# A nanobody interface on a DUF4252 protein

A loop tyrosine stands out on the DUF4252 domain-containing protein from Prevotellaceae: the starting nanobody approaches it from both CDR1 and CDR2. Nearby, the target's strands and a helix enclose a hydrophobic pocket. All structures and binding outcomes described here are computational predictions, not measurements.

Target sequence: MLTMLPIWGCAQAQQGLNVGALFDGKVVTKAQMRDAEVVEVKVKGRALSKYNLDFYRSYGFQATPEQKAKVDEMVERDRQNAVSSETTRKDGGTTVILTMTPDGPVNRFLCYIAKHNGKRTTLNVVYMEGRVRNIGELRRLIK

Starting nanobody: QVQLVESGGGLVQPGRSLRLSCAASGYNISFQIMAWYRQAPGKQRELVASILSPDSTDYADSVKGRFTISRDNGKNTVYLQMNSLKPEDTAVYYCNVFGSDYWGQGTQVTVSS

Folding the sequences together gives this model.
Amino acid sequence: MLTMLPIWGCAQAQQGLNVGALFDGKVVTKAQMRDAEVVEVKVKGRALSKYNLDFYRSYGFQATPEQKAKVDEMVERDRQNAVSSETTRKDGGTTVILTMTPDGPVNRFLCYIAKHNGKRTTLNVVYMEGRVRNIGELRRLIK
Amino acid sequence: QVQLVESGGGLVQPGRSLRLSCAASGYNISFQIMAWYRQAPGKQRELVASILSPDSTDYADSVKGRFTISRDNGKNTVYLQMNSLKPEDTAVYYCNVFGSDYWGQGTQVTVSS
């Protein structure tokens, strides 16, 4: 018998995205942040207007295999709810771009990069909202 | 450890060009907004240019048309091409992950006759 967790509306920093738990510190604890070399960015408003964005948030870190497994699961759950997805594998790394359901005129994208770095994997999770129209614009950031 | 290392600064005459590089290590700059700032003596650090993608860049009014920011994500590096340099461009130039406290140590650019 499985007890359902009430997740509607509770973890909504990123509008119901499963990767919201990463941004909320549920994968890398505060005690782990230095060893994981966490870099967080959160930008909104006029600082982004030249990029056709309203909101930009990123979380980068050096993940243990256990932490990577948690993030992979979160990304896979978000992929299952995405309008479309694109995965590229090269040079020992994986890039996932998810197009999420728009919020009215606002397009929503989740980008995930995993690249091996010895015993750890460098992970970057980036969430963007705004008027960026398509994956082609984002694809140039991959190479 | 996240490091940003700027290079390419120097002493040049007005009207000449320089190309700055910012090599990142311990941090993957793909999909990140990256920025160049500068700080002249006695002044606050100011944003010079920033880049999300080749089609999504921003420039200070004082450098538009003269400076070009670009990136090579395969080399994990950001560039600032500075053409038609003026004495007013004299400053220490810093690379930054936009919206963060991660900064390089800077590279000096001096434009003087």
């Amino acid at each position: 018998m499985l007890t359902m967790l009430p997740i509607w509306g509770c973890a909504q920093a990123q509008q119901g995205l499963n990767v919201g738990a990463l941004f909320d510190g549920k994968v890398v604890t505060k005690a782990q942040m230095r060893d994981a070399e966490v870099v967080e960015v959160k930008v909104k408003g006029r600082a982004l207007s030249k990029y056709n964005l309203d909101f930009y948030r990123s979380y980068g870190f050096q993940a243990t295999p256990e932490q990577k497994a948690k993030v992979d699961e979160m990304v896979e759950r978000d992929r299952q709810n995405a309008v479309s997805s694109e995965t590229t594998r090269k040079d020992g790394g994986t890039t996932v771009i998810l197009t999420m359901t728009p919020d009215g005129p606002v397009n929503r994208f989740l980008c995930y990069i995993a690249k091996h770095n010895g015993k750890r994997t460098t992970l970057n999770v980036v969430y963007m909202e705004g008027r960026v129209r398509n994956i082609g614009e984002l694809r140039r950031l991959i190479k | 450890q996240v490091q940003l290392v700027e290079s390419g600064g120097g002493l040049v005459q007005p009207g000449r060009s320089l190309r700055l590089s910012c090599a990142a290590s311990g941090y993957n700059i793909s999909f990140q907004i990256m920025a160049w700032y500068r700080q002249a003596p006695g002044k606050q650090r100011e944003l010079v240019a920033s880049i999300l993608s080749p089609d999504s860049t921003d420039y200070a009014d004082s450098v538009k048309g003269r400076f070009t920011i670009s990136r090579d994500n395969g080399k994990n590096t950001v560039y600032l091409q500075m053409n038609s340099l003026k004495p007013e461009d004299t400053a220490v130039y810093y690379c930054n992950v936009f919206g963060s406290d991660y900064w390089g140590q800077g590279t000096q650019v001096t434009v003087s006759s």

Numbering is sequential along each chain rather than following an antibody scheme. Every mutation is in the nanobody, and each trial is compared with the working design, the best found up to that point.

## CDR2 and the surface around target Y51

Trial 1 introduces L52F in CDR2 and outperforms the starting design in silico. Leucine contacts only target Y51, whereas phenylalanine also reaches M128, E137, L138 and L141. The larger ring probably covers hydrophobic surface that leucine leaves unused. F52 enters the working design.

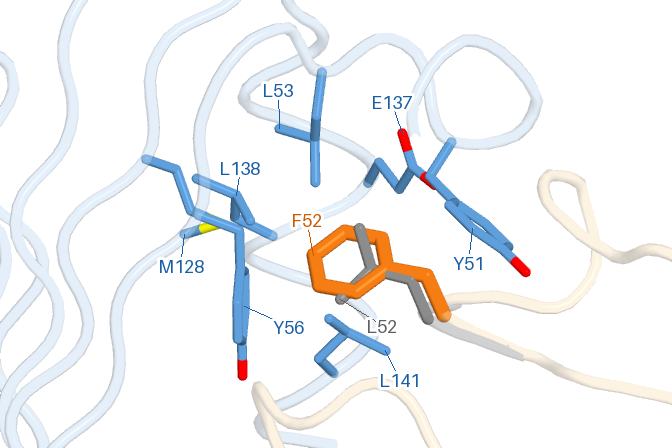
L52F near target Y51, M128, L138 and L141, with the old side chain gray, the new one orange and target residues blue. Dashes in these pictures mark polar contacts in a single prediction; some don't hold up in repeat predictions, and the text doesn't count them.

Trial 2, F52N, is disfavored by the calculation. Asparagine retains only the contact with target Y51, and binder S56 loses its hydrogen bond to target E137, although binder I33 gains a backbone bond to target Y56. A small amide seems poorly suited to this nonpolar patch, and F52 stays.

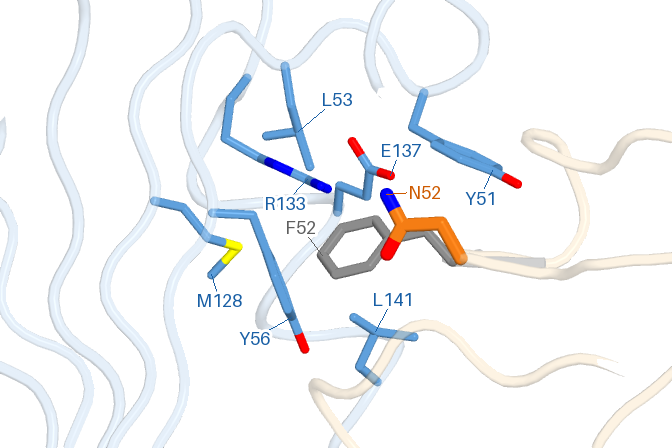
F52N with target Y51, M128, E137 and L141.

In trial 3, S56N in CDR2 is predicted to be tolerated. Both side chains rest against target Y51 and hydrogen-bond to E137, so the amide appears simply to replace the hydroxyl. With no gain, serine is kept.

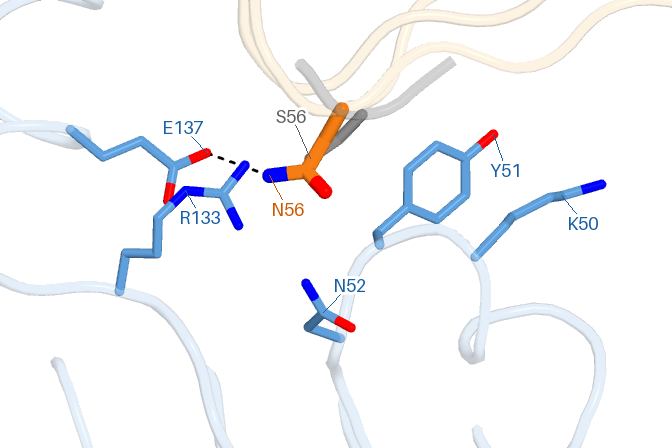
S56N beside target Y51 and E137.

Trial 4 combines F52Q and S56D with V97M in CDR3, and ranks far worse. The model cannot place this nanobody reliably, so its contacts cannot be interpreted. Losing the aromatic ring and putting an acid near target E137 are plausible causes, as is enlarging a residue that only grazed target V41. None is isolated, and all are discarded.

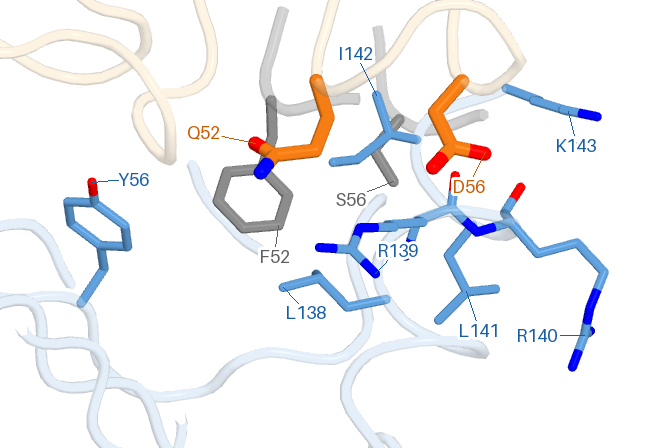
F52Q and S56D, drawn with target Y56, L138, R140 and L141.

Trial 5 brings together G26D in CDR1, S56Q and S100N in CDR3, and ranks about level with the working design. Binder D26 forms a salt bridge with target R120 but lies near the like-charged E37. Q56 exchanges the bond to target E137 for one to the Y51 backbone, N100 remains peripheral, and F52 trades target E137 and L138 for L53. Gains and losses may cancel; the set is not retained.

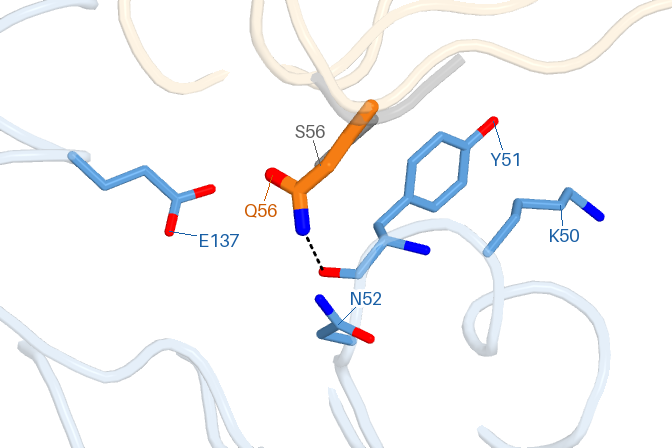
S56Q with target K50, Y51, N52 and E137.

Trial 6 joins S56Q to D58L in CDR2 and G99A in CDR3, and underperforms in silico. Q56 again bonds to the target Y51 backbone, and F52 again loses target E137 and L138. Leucine touches target K50 but cannot preserve aspartate's salt bridge, while A99 only skims target V41 and V43. The loss cannot be assigned to one mutation, and none is kept.

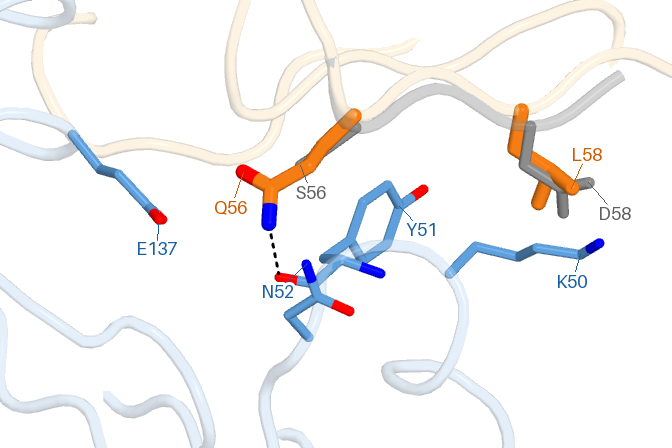
S56Q and D58L near target K50, Y51 and E137.

## The pocket beneath CDR1

Trial 7, F31I in CDR1, is predicted to be damaging. Phenylalanine occupies a pocket lined by target T95, I97, C111, I113, V126, L138, L141 and I142. Isoleucine preserves the backbone hydrogen bond to target Y56 but no longer reaches T95, I97, L138 or I142. Hydrophobicity alone thus appears insufficient without the ring's size and shape, and F31 remains.

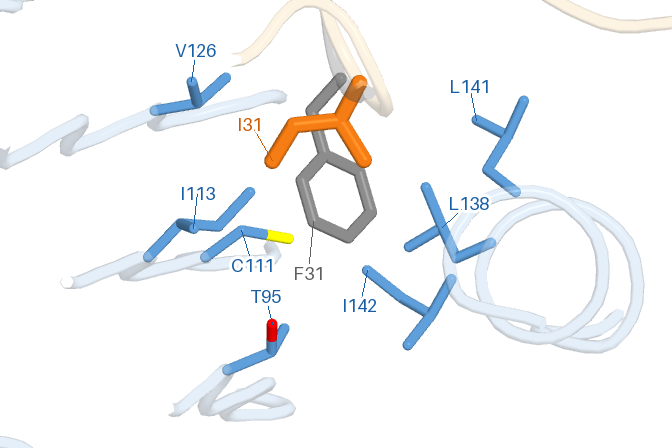
F31I among target T95, C111, I113, V126, L138, L141 and I142.

## The start of CDR2

The calculation favors trial 8, S50G. Serine lies against target Y51 and hydrogen-bonds to it; glycine scarcely meets it, and binder D58 now contacts the tyrosine. Removing the side chain may let Y51 settle more comfortably against CDR2, outweighing the lost bond. G50 is carried forward.

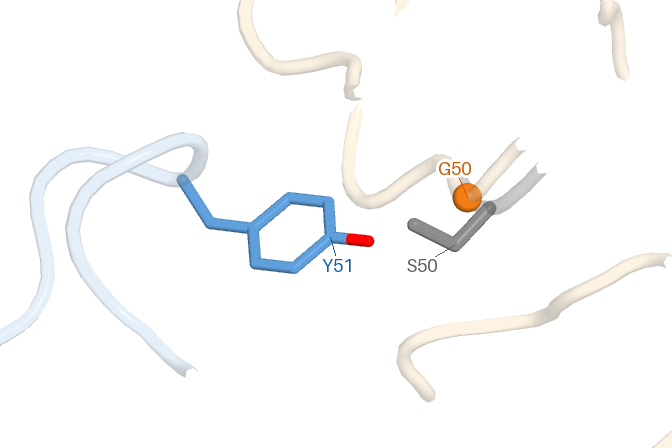
S50G next to target Y51.

## The target's strands

Trial 9 introduces G26Y and N28T in CDR1 with Y102M in CDR3, and is predicted to be advantageous. Y26 keeps the backbone bond to target Q62 and extends to N117. T28 preserves contact with target I113 and adds a backbone hydrogen bond to N124, while M102 takes over the tyrosine's contact with target V39. Binder Q1 loses its bond to target E37. Broader engagement of the strands may explain the gain, but no mutation can be credited alone. All three are adopted.

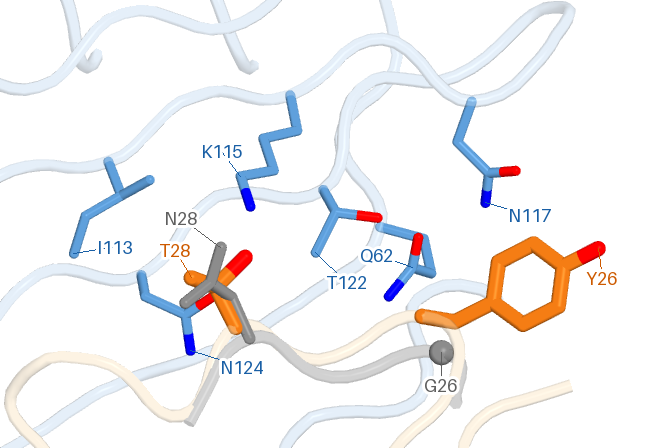
N28T and G26Y with target Q62, I113, N117 and N124.

Trial 10, S100L in CDR3, ranks worse. Serine only brushes target V39, E40 and V41, whereas leucine presses against both valines. Binder M102 loses its own contact with V39, however, so the new bulk may displace a neighbor more than it adds useful packing. Serine stays.

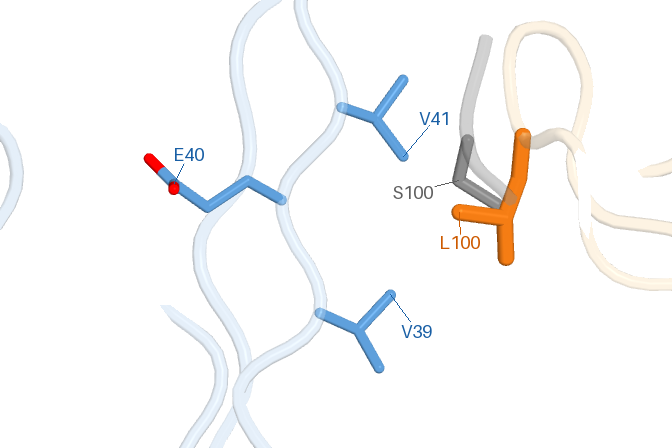
S100L facing target V39, E40 and V41.

## The loop bearing target Y51

S56A, in trial 11, leaves predicted binding essentially unchanged. Alanine still touches target Y51 but cannot hydrogen-bond to E137, suggesting that this bond contributes little. The working design keeps S56.

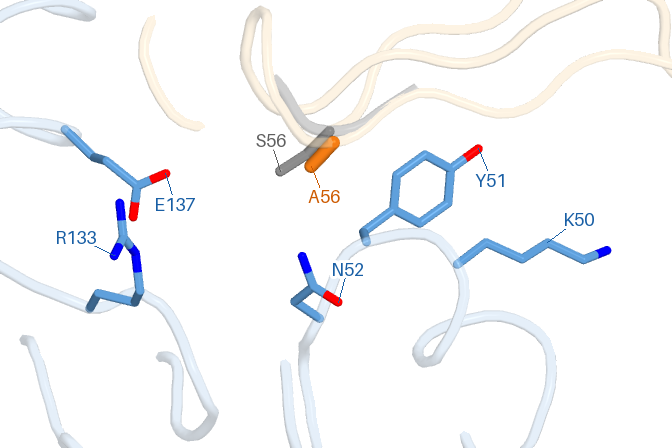
S56A beside target Y51 and E137.

In trial 12, G50F is disfavored by the calculation. The new ring contacts target Y51, and binder D58 gains a backbone bond to it, but binder I33 and F52 both lose their contact with the tyrosine. Together with the serine result, this suggests that position 50 serves best by leaving room. G50 is retained.

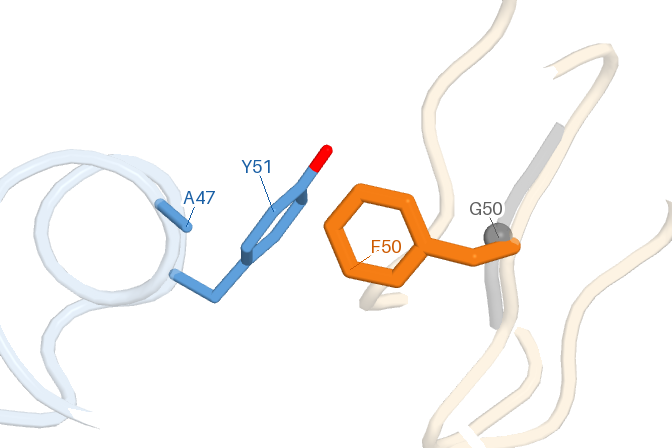
G50F with target A47 and Y51.

## Polar edges of the site

Trial 13 makes Y26L, which is predicted to be tolerated. Leucine reproduces both the backbone bond to target Q62 and the contact with N117, so an aromatic ring seems unnecessary here. Without an improvement, Y26 stays.

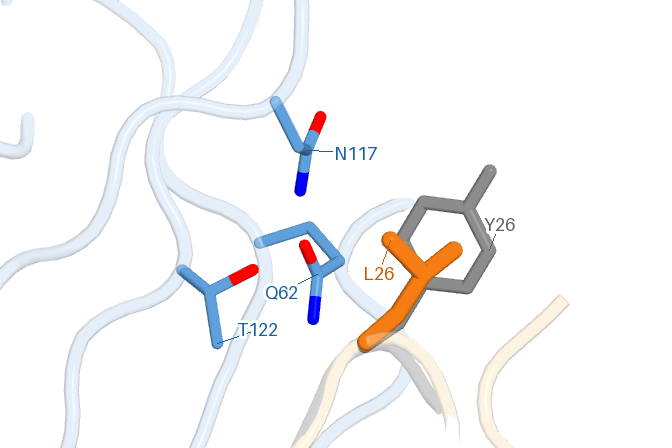
Y26L near target Q62, N117 and T122.

Y26R, in trial 14, likewise ranks about the same. Arginine gives up target N117, lies against Q62 and forms a salt bridge with E37. The backbone bond to Q62 persists with every residue tried here, which may explain the position's tolerance. Tyrosine is again kept.

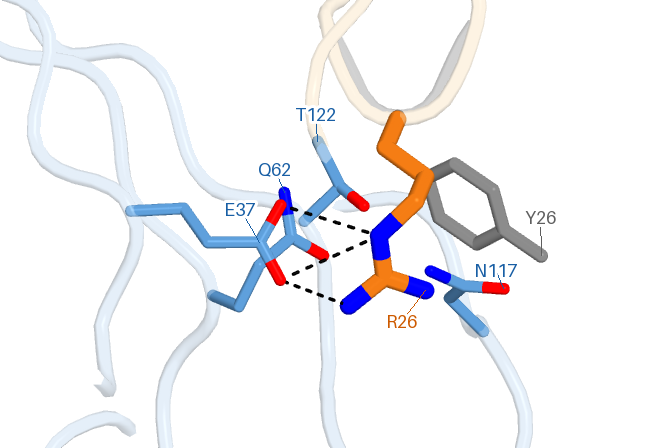
Y26R with target E37, Q62 and N117.

Trial 15, D58N, makes no appreciable difference in silico. Asparagine maintains contact with target K50 and Y51 but loses the salt bridge to K50. That charge pair therefore seems dispensable, and its loss alone is unlikely to explain trial 6. D58 remains.

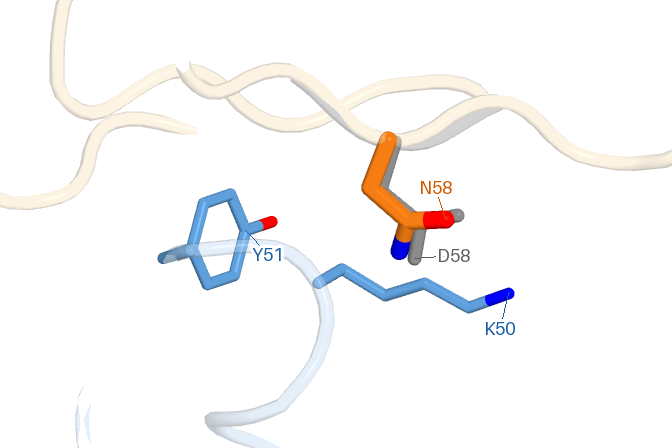
D58N beside target K50 and Y51.

## The interface as a whole

The best design is the one reached in trial 9, carrying G26Y, N28T, S50G, L52F and Y102M. It ranks far better than the starting nanobody, and its interface is modelled with confidence.

Final nanobody: QVQLVESGGGLVQPGRSLRLSCAASYYTISFQIMAWYRQAPGKQRELVAGIFSPDSTDYADSVKGRFTISRDNGKNTVYLQMNSLKPEDTAVYYCNVFGSDMWGQGTQVTVSS

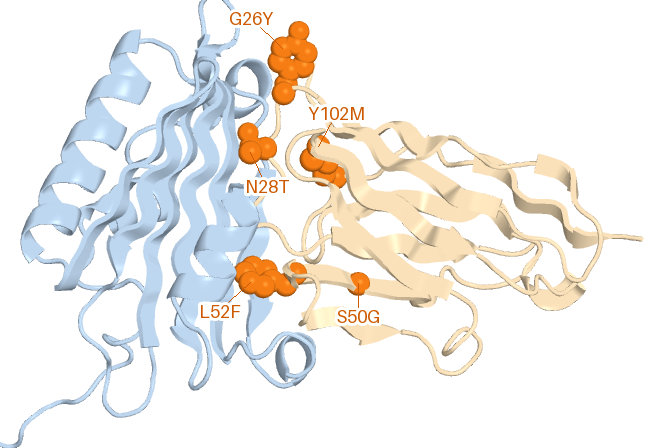
The final complex, with the target pale blue, the binder pale orange and side chains that differ from the start shown as orange spheres.

The predictions favor large aromatic side chains at two binder positions: F31 in the hydrophobic pocket, and F52 spanning target Y51, M128, L138 and L141. They also favor glycine at position 50, which appears to leave room for neighboring residues to surround target Y51. Along the strands, binder Y26, T28 and M102 are favored as a group, although leucine or arginine serves about equally well at 26.

Polar contacts at the edges appear more negotiable: position 56 accepts serine, asparagine or alanine, and 58 accepts aspartate or asparagine. Binder Q32 bonds to target Y56 and S58, and binder D55 pairs with target R140, but their importance is untested. The calculations argue against smaller side chains at 31 or 52, and against bulk at 50 or 100, where a new contact comes at a neighbor's expense.